Q: How can a binder cover an exposed hydrophobic patch while satisfying the charged and polar groups around it? That is the problem posed by this anti-anti-sigma factor from Pseudonocardiaceae.

The target is: MTAKFIGRDDGGVRTVTVIGEVDFTNACELELALTGAAARVVVELNRAVYLDSAGLRVLFAHARDGSLELVLRRGGGVEQVVTLSGLTEIAAVRYAG

The starting 80-residue minibinder is: QKLSPRFIKLLLEAMFDFLEEFEKSRESITEREMEEAFEAFKERYRSEGVSEEELEELKEMFARVVAALNAQRAARAARQ

A: Each trial makes substitutions in the parent sequence, meaning the best binder so far. However plausible, all structures and binding effects here are computed, not measured.

Q: In trial 1, is predicted binding increased, decreased or unchanged by Q72->W and R79->W?

A: Greatly decreased. In the parent's third helix, Q72 hydrogen-bonds to the backbone of target L51, and R79 pairs with target E21. Tryptophan may suit neither role, but the variant cannot be placed reliably.

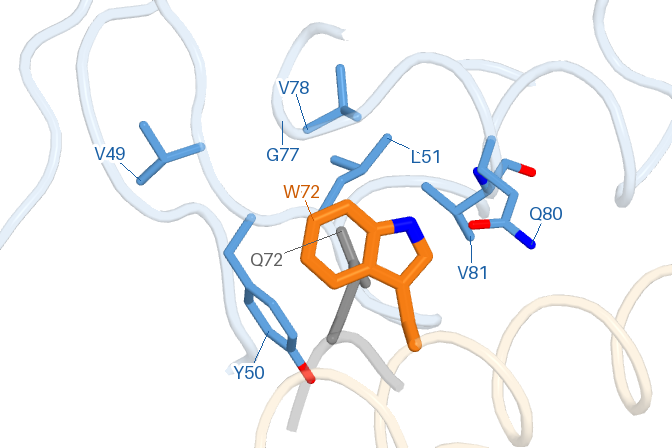
Q72->W is shown with the old side chain gray, the new one orange, and target residues including Y50, L51 and V81 blue. Here and below, any dashes link polar atoms that lie close in one sampled model; the text goes by what most predictions agree on, which may be fewer bonds.

Q: Would L12->M, Q72->W and R79->T be worth keeping in trial 2?

A: No, predicted binding declines sharply. Binder L12 originally touches target F60, but the new contacts are uncertain. The recurring tryptophan at 72 is a suspect, though it is not tested alone.

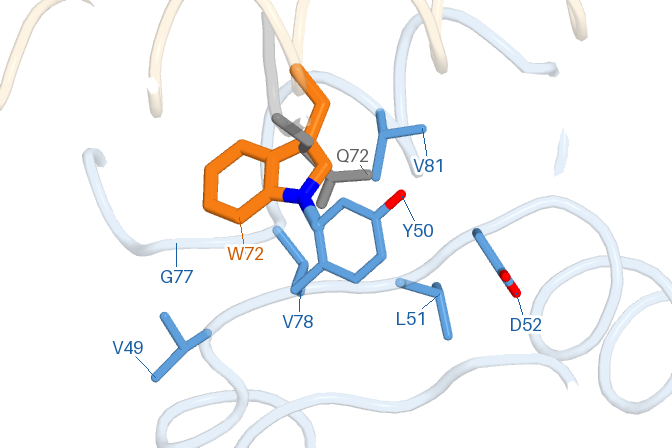
Q72->W is shown beside target Y50, L51, D52 and V81.

Q: Consider L12->V and I29->L in trial 3. Do they raise, lower or preserve binding?

A: They raise it in the prediction, and both enter the parent sequence. In the first helix, binder position 12 trades target F60 for target R64 and I90, while binder M15 picks up target F60 and S85. The smaller valine may let the helix settle differently. Binder loop position 29 makes no lasting contact either way.

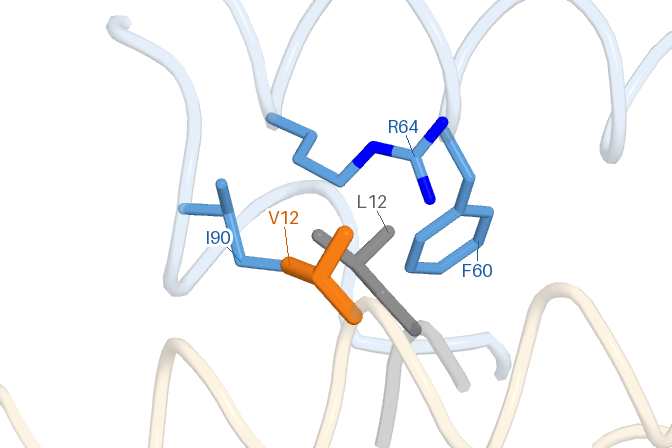
L12->V is shown near target F60, R64 and I90, with the old binder laid onto the new pose.

Q: How would you classify trial 4, R73->W with R76->L?

A: Predicted binding is decreased. Binder position 76 still touches target Y50 but loses its salt bridges to target E21 and D23, and binder R79 loses its bridge too. This acidic edge probably needs a positive partner. Binder position 73 only grazes the target before and after.

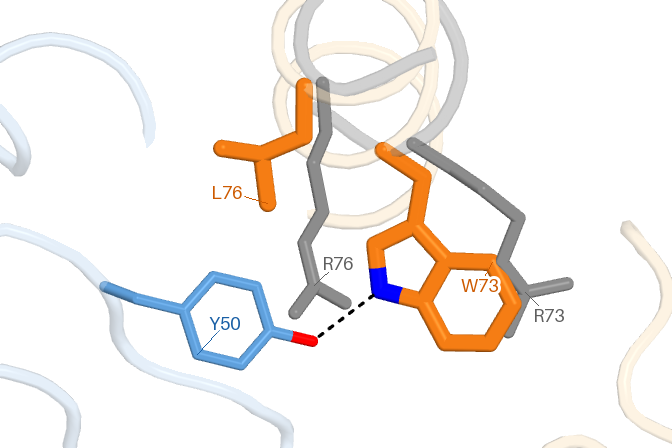
R76->L and R73->W are shown near target Y50, with the old binder laid onto the new pose.

Q: If trial 5's M15->F, V65->E and Q72->W were adopted, would they be worth keeping?

A: No, modelled binding falls steeply, and no dependable complex emerges. In the parent, M15 meets target F60 and S85, and V65 meets target L84 and S85. Added bulk or a buried charge could be responsible.

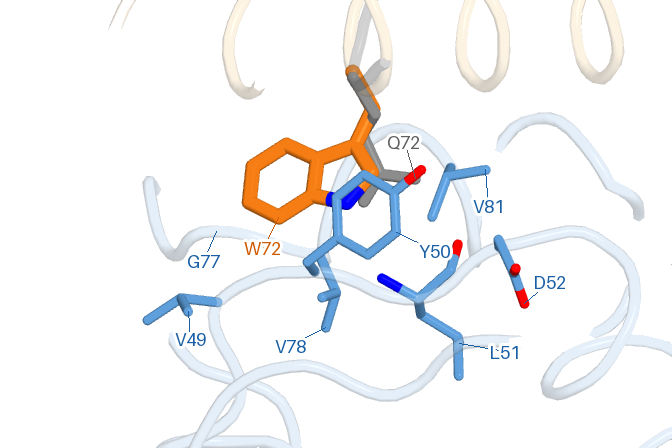
Q72->W is shown near target Y50, L51 and V81, with the variant laid onto the earlier pose.

Q: Consider trial 6: E23->D, V65->F and L69->M. What happens to binding?

A: It is predicted to rise, and all three carry forward. Binder F65 keeps valine's contacts and also reaches target L56, suggesting that the ring fills hydrophobic space better. Binder M69 stays against target D52 and V81 but gives up S53 and L56. Binder D23 retains the salt bridge to target R57 and hydrogen-bonds to target S53.

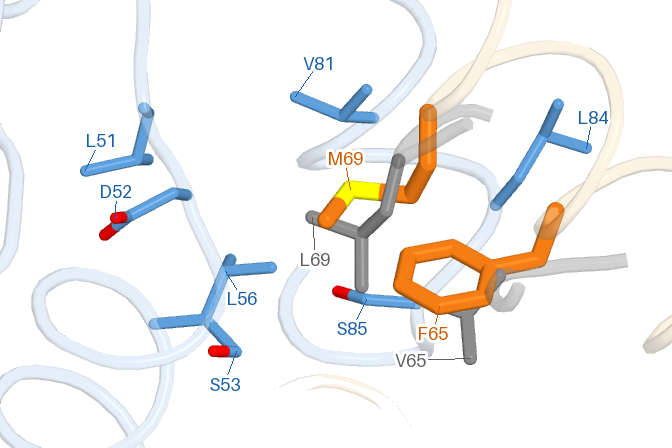
L69->M and V65->F are shown among target D52, L56, V81, L84 and S85.

Q: Classify the effect of K9->E, S47->E and R64->K in trial 7.

A: Computed binding is decreased. Binder positions 9 and 47 make no steady contact, and 64 touches target L84 either way. Elsewhere, binder V12, M15 and L19 each lose some packing, and binder D23 approaches the like-charged target D52. No single substitution clearly explains this.

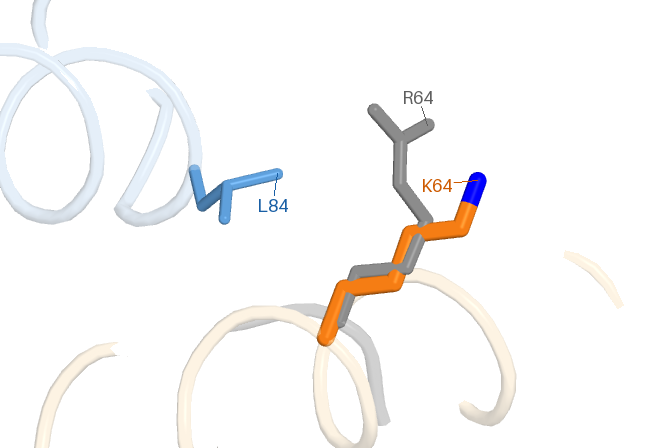
Binder R64->K is shown beside target L84.

Q: Are K9->E and V12->Q worth keeping in trial 8?

A: No, predicted binding declines. Binder position 9 stays off the interface, and Q12 touches target F60 and I90 as valine does. The contacts show no loss, but a polar amide may suit those greasy neighbors less well.

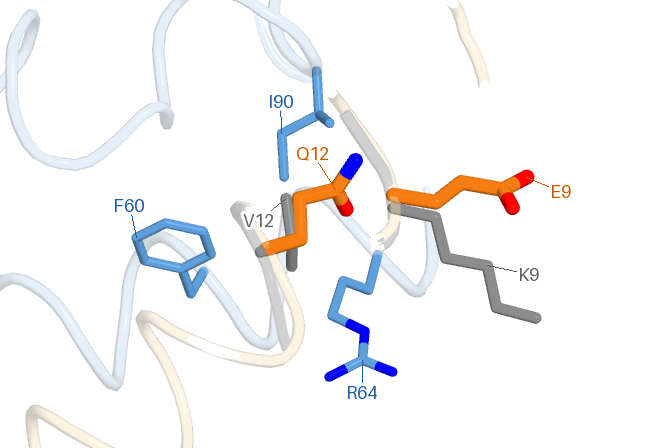
V12->Q and K9->E are shown with target F60, R64 and I90.

Q: Do M15->T, F16->L and E20->D raise, lower or preserve binding in trial 9?

A: They raise predicted binding and join the parent sequence. Binder T15 keeps methionine's contacts and adds a hydrogen bond to the backbone of target S85, a plausible source of the gain. Binder L16 retains target F60 but leaves target R64, while binder D20 preserves a salt bridge to target R57.

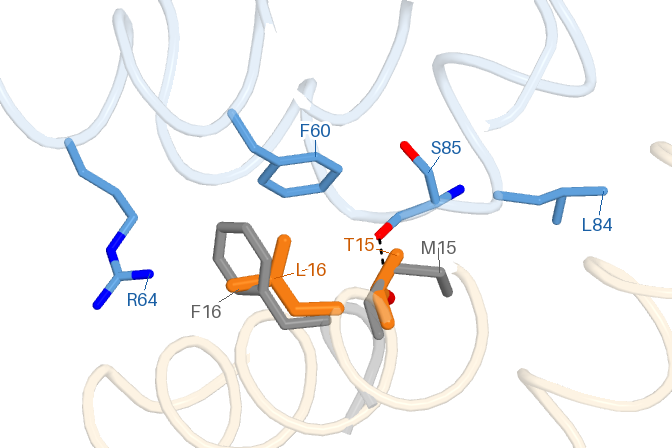
M15->T and F16->L are shown near target F60, R64, L84 and S85.

Q: Is binding increased, decreased or unchanged by F65->V and R73->Y in trial 10?

A: Greatly decreased, by prediction. Binder V65 reaches target S85 but no longer L56 or L84, and binder T15 loses its hydrogen bond. Binder position 73 remains marginal, so losing the ring at 65 is the likelier cause.

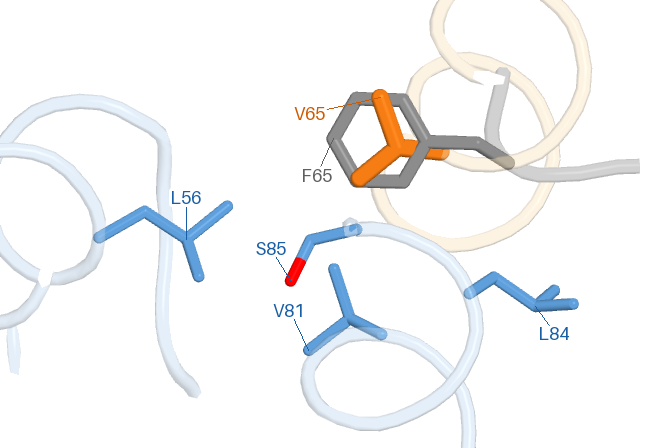
F65->V is shown among target L56, V81, L84 and S85.

Q: Would trial 11's L19->P and F65->N be worth adopting?

A: No, expected binding drops sharply. Binder L19 rests against target S53, L56 and R57, whereas proline only brushes S53 and may distort the first helix. Binder N65 retains only target L84. Both substitutions withdraw hydrophobic cover from target L56.

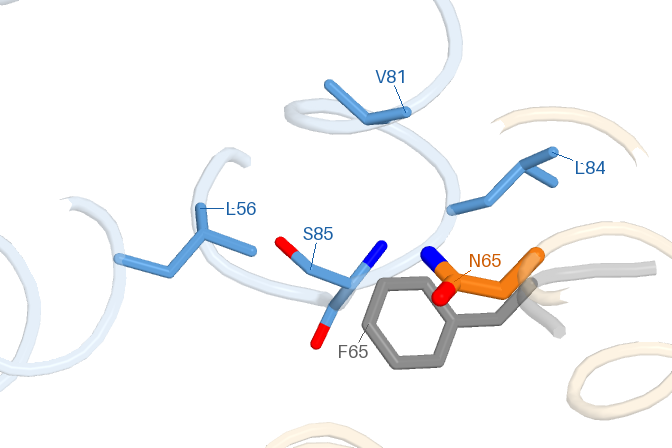
F65->N is shown among target L56, V81, L84 and S85.

Q: Consider S47->A and R64->K in trial 12. How does binding respond?

A: It is roughly preserved in the model, so the parent sequence stays. Binder position 47 remains out of contact, and lysine meets target L84 as arginine does. Binder E27 takes over hydrogen bonding to target S53 from binder D23, perhaps an even exchange.

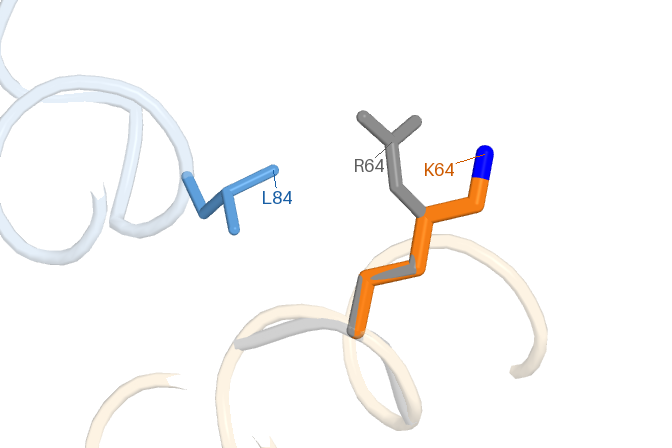
Binder R64->K is shown next to target L84.

Q: Classify trial 13: Q1->S, K9->E and L11->Q.

A: Predicted binding is increased, and all three are kept. Binder S1 hydrogen-bonds to target E89, where glutamine has no stable contact. Binder position 11 still touches target G86, and 9 stays clear. Binder E27 again replaces binder D23 at target S53, but that swap brings no gain in trial 12, so the new terminal bond may matter more.

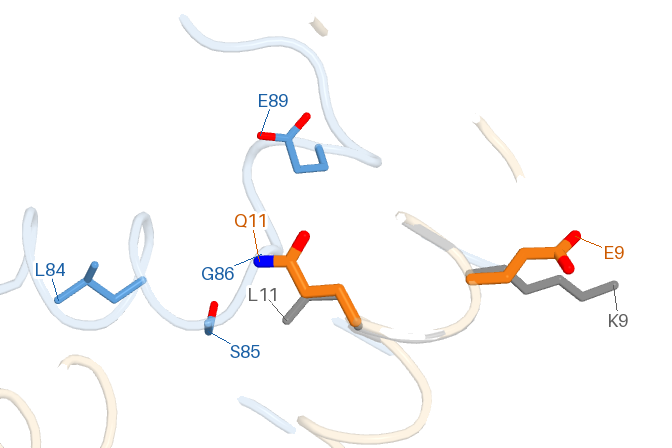
L11->Q and K9->E are shown with target L84, S85, G86 and E89.

Q: Would E27->V and Q72->A be worth keeping in trial 14?

A: No, modelled binding declines. Binder V27 loses glutamate's hydrogen bonds to target S53. Binder A72 still touches target Y50 but loses V81 and the bond to the L51 backbone. Neither new side chain can hydrogen-bond, which probably accounts for the cost.

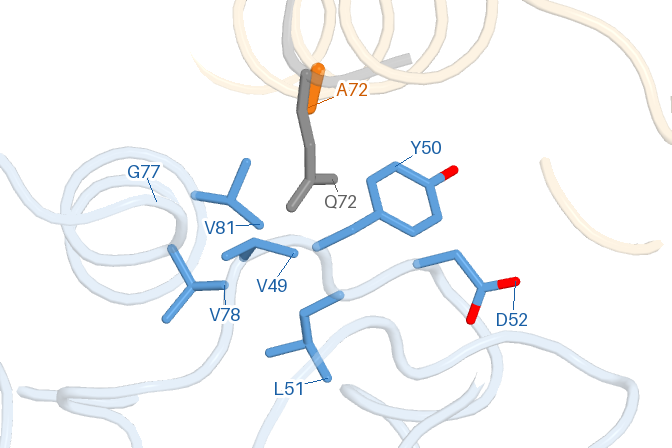
Q72->A is shown near target Y50, L51 and V81.

Q: Do D23->M, E27->T and R64->K raise, lower or preserve binding in trial 15?

A: They lower predicted binding greatly. Binder T27 loses its hold on target S53, which M23 only skims, while K64 keeps target L84. Removing both acids may leave the region around target S53 and R57 poorly partnered. Binder S1 also loses its hydrogen bond.

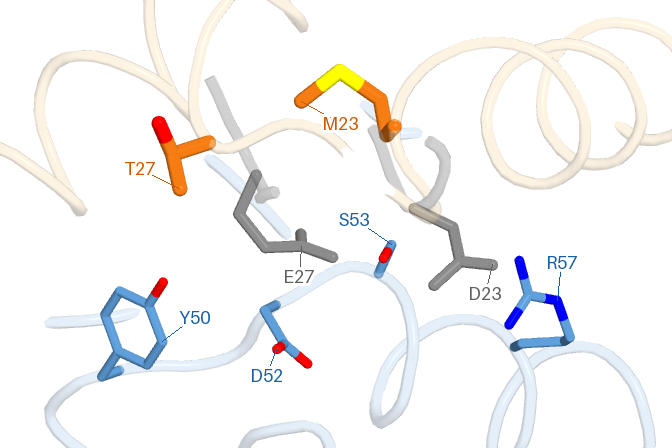
E27->T and D23->M are shown near target Y50, D52, S53 and R57.

Q: How do you classify I8->K, Q11->V and R76->N in trial 16?

A: Computed binding is greatly decreased. Binder K8 gains a salt bridge to target E89, but V11 loosens from target G86, and N76 loses the bridges to target E21 and D23. As in trial 4, touching target Y50 seems insufficient without the positive charge.

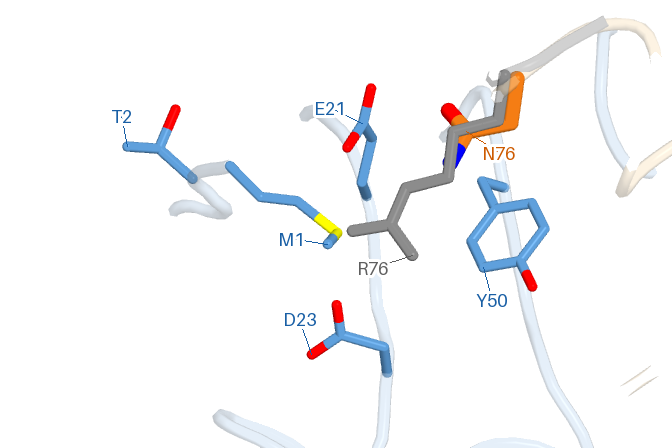
R76->N is shown near target E21, D23 and Y50.

Q: Are F65->V and Q72->H worth keeping in trial 17?

A: No, predicted binding declines steeply. Binder H72 reproduces glutamine's contacts, including the backbone hydrogen bond. Binder V65 again loses target L56 and L84, and binder S1 and T15 lose their hydrogen bonds. The missing phenyl ring is the likelier explanation.

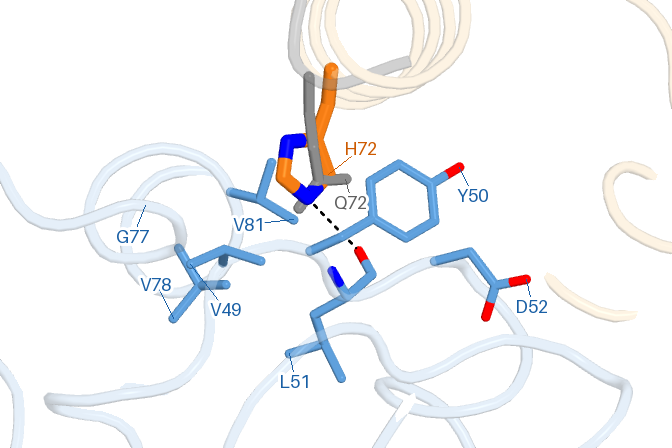
Q72->H is shown near target Y50, L51 and V81.

Q: Which design is best overall?

A: The one from trial 13, which has a confidently modelled interface and is predicted to bind far better than the start.

Its sequence is: SKLSPRFIELQVEATLDFLDEFDKSRESLTEREMEEAFEAFKERYRSEGVSEEELEELKEMFARFVAAMNAQRAARAARQ

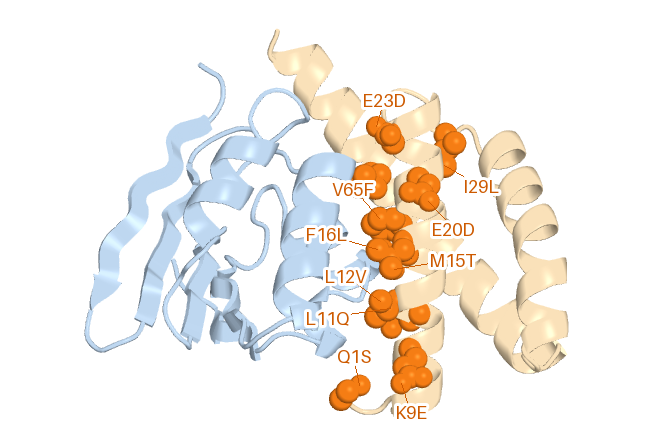
The final complex is shown with the target pale blue, the binder pale orange, and side chains that differ from the start as orange spheres.

Q: What does this target want from a binder?

A: The predictions favor a hydrophobic center, with binder F65, L19 and M69 covering target L56, V81 and L84 between them, and a compact V12 against target F60 and I90.

Around it they favor hydrogen-bonding side chains: binder T15 to the backbone of target S85, Q72 to the backbone of target L51, E27 to target S53, and S1 to target E89. At the edges they favor complementary charges, with binder R76 and R79 facing the patch of target E21 and D23, and binder D20 facing target R57.

Because the substitutions come in groups, individual roles remain inferences. Still, the predictions argue against small or polar residues at binder position 65, tryptophan at 72, neutral residues at 76, glutamine at 12, proline at 19, and removing the glutamate at 27.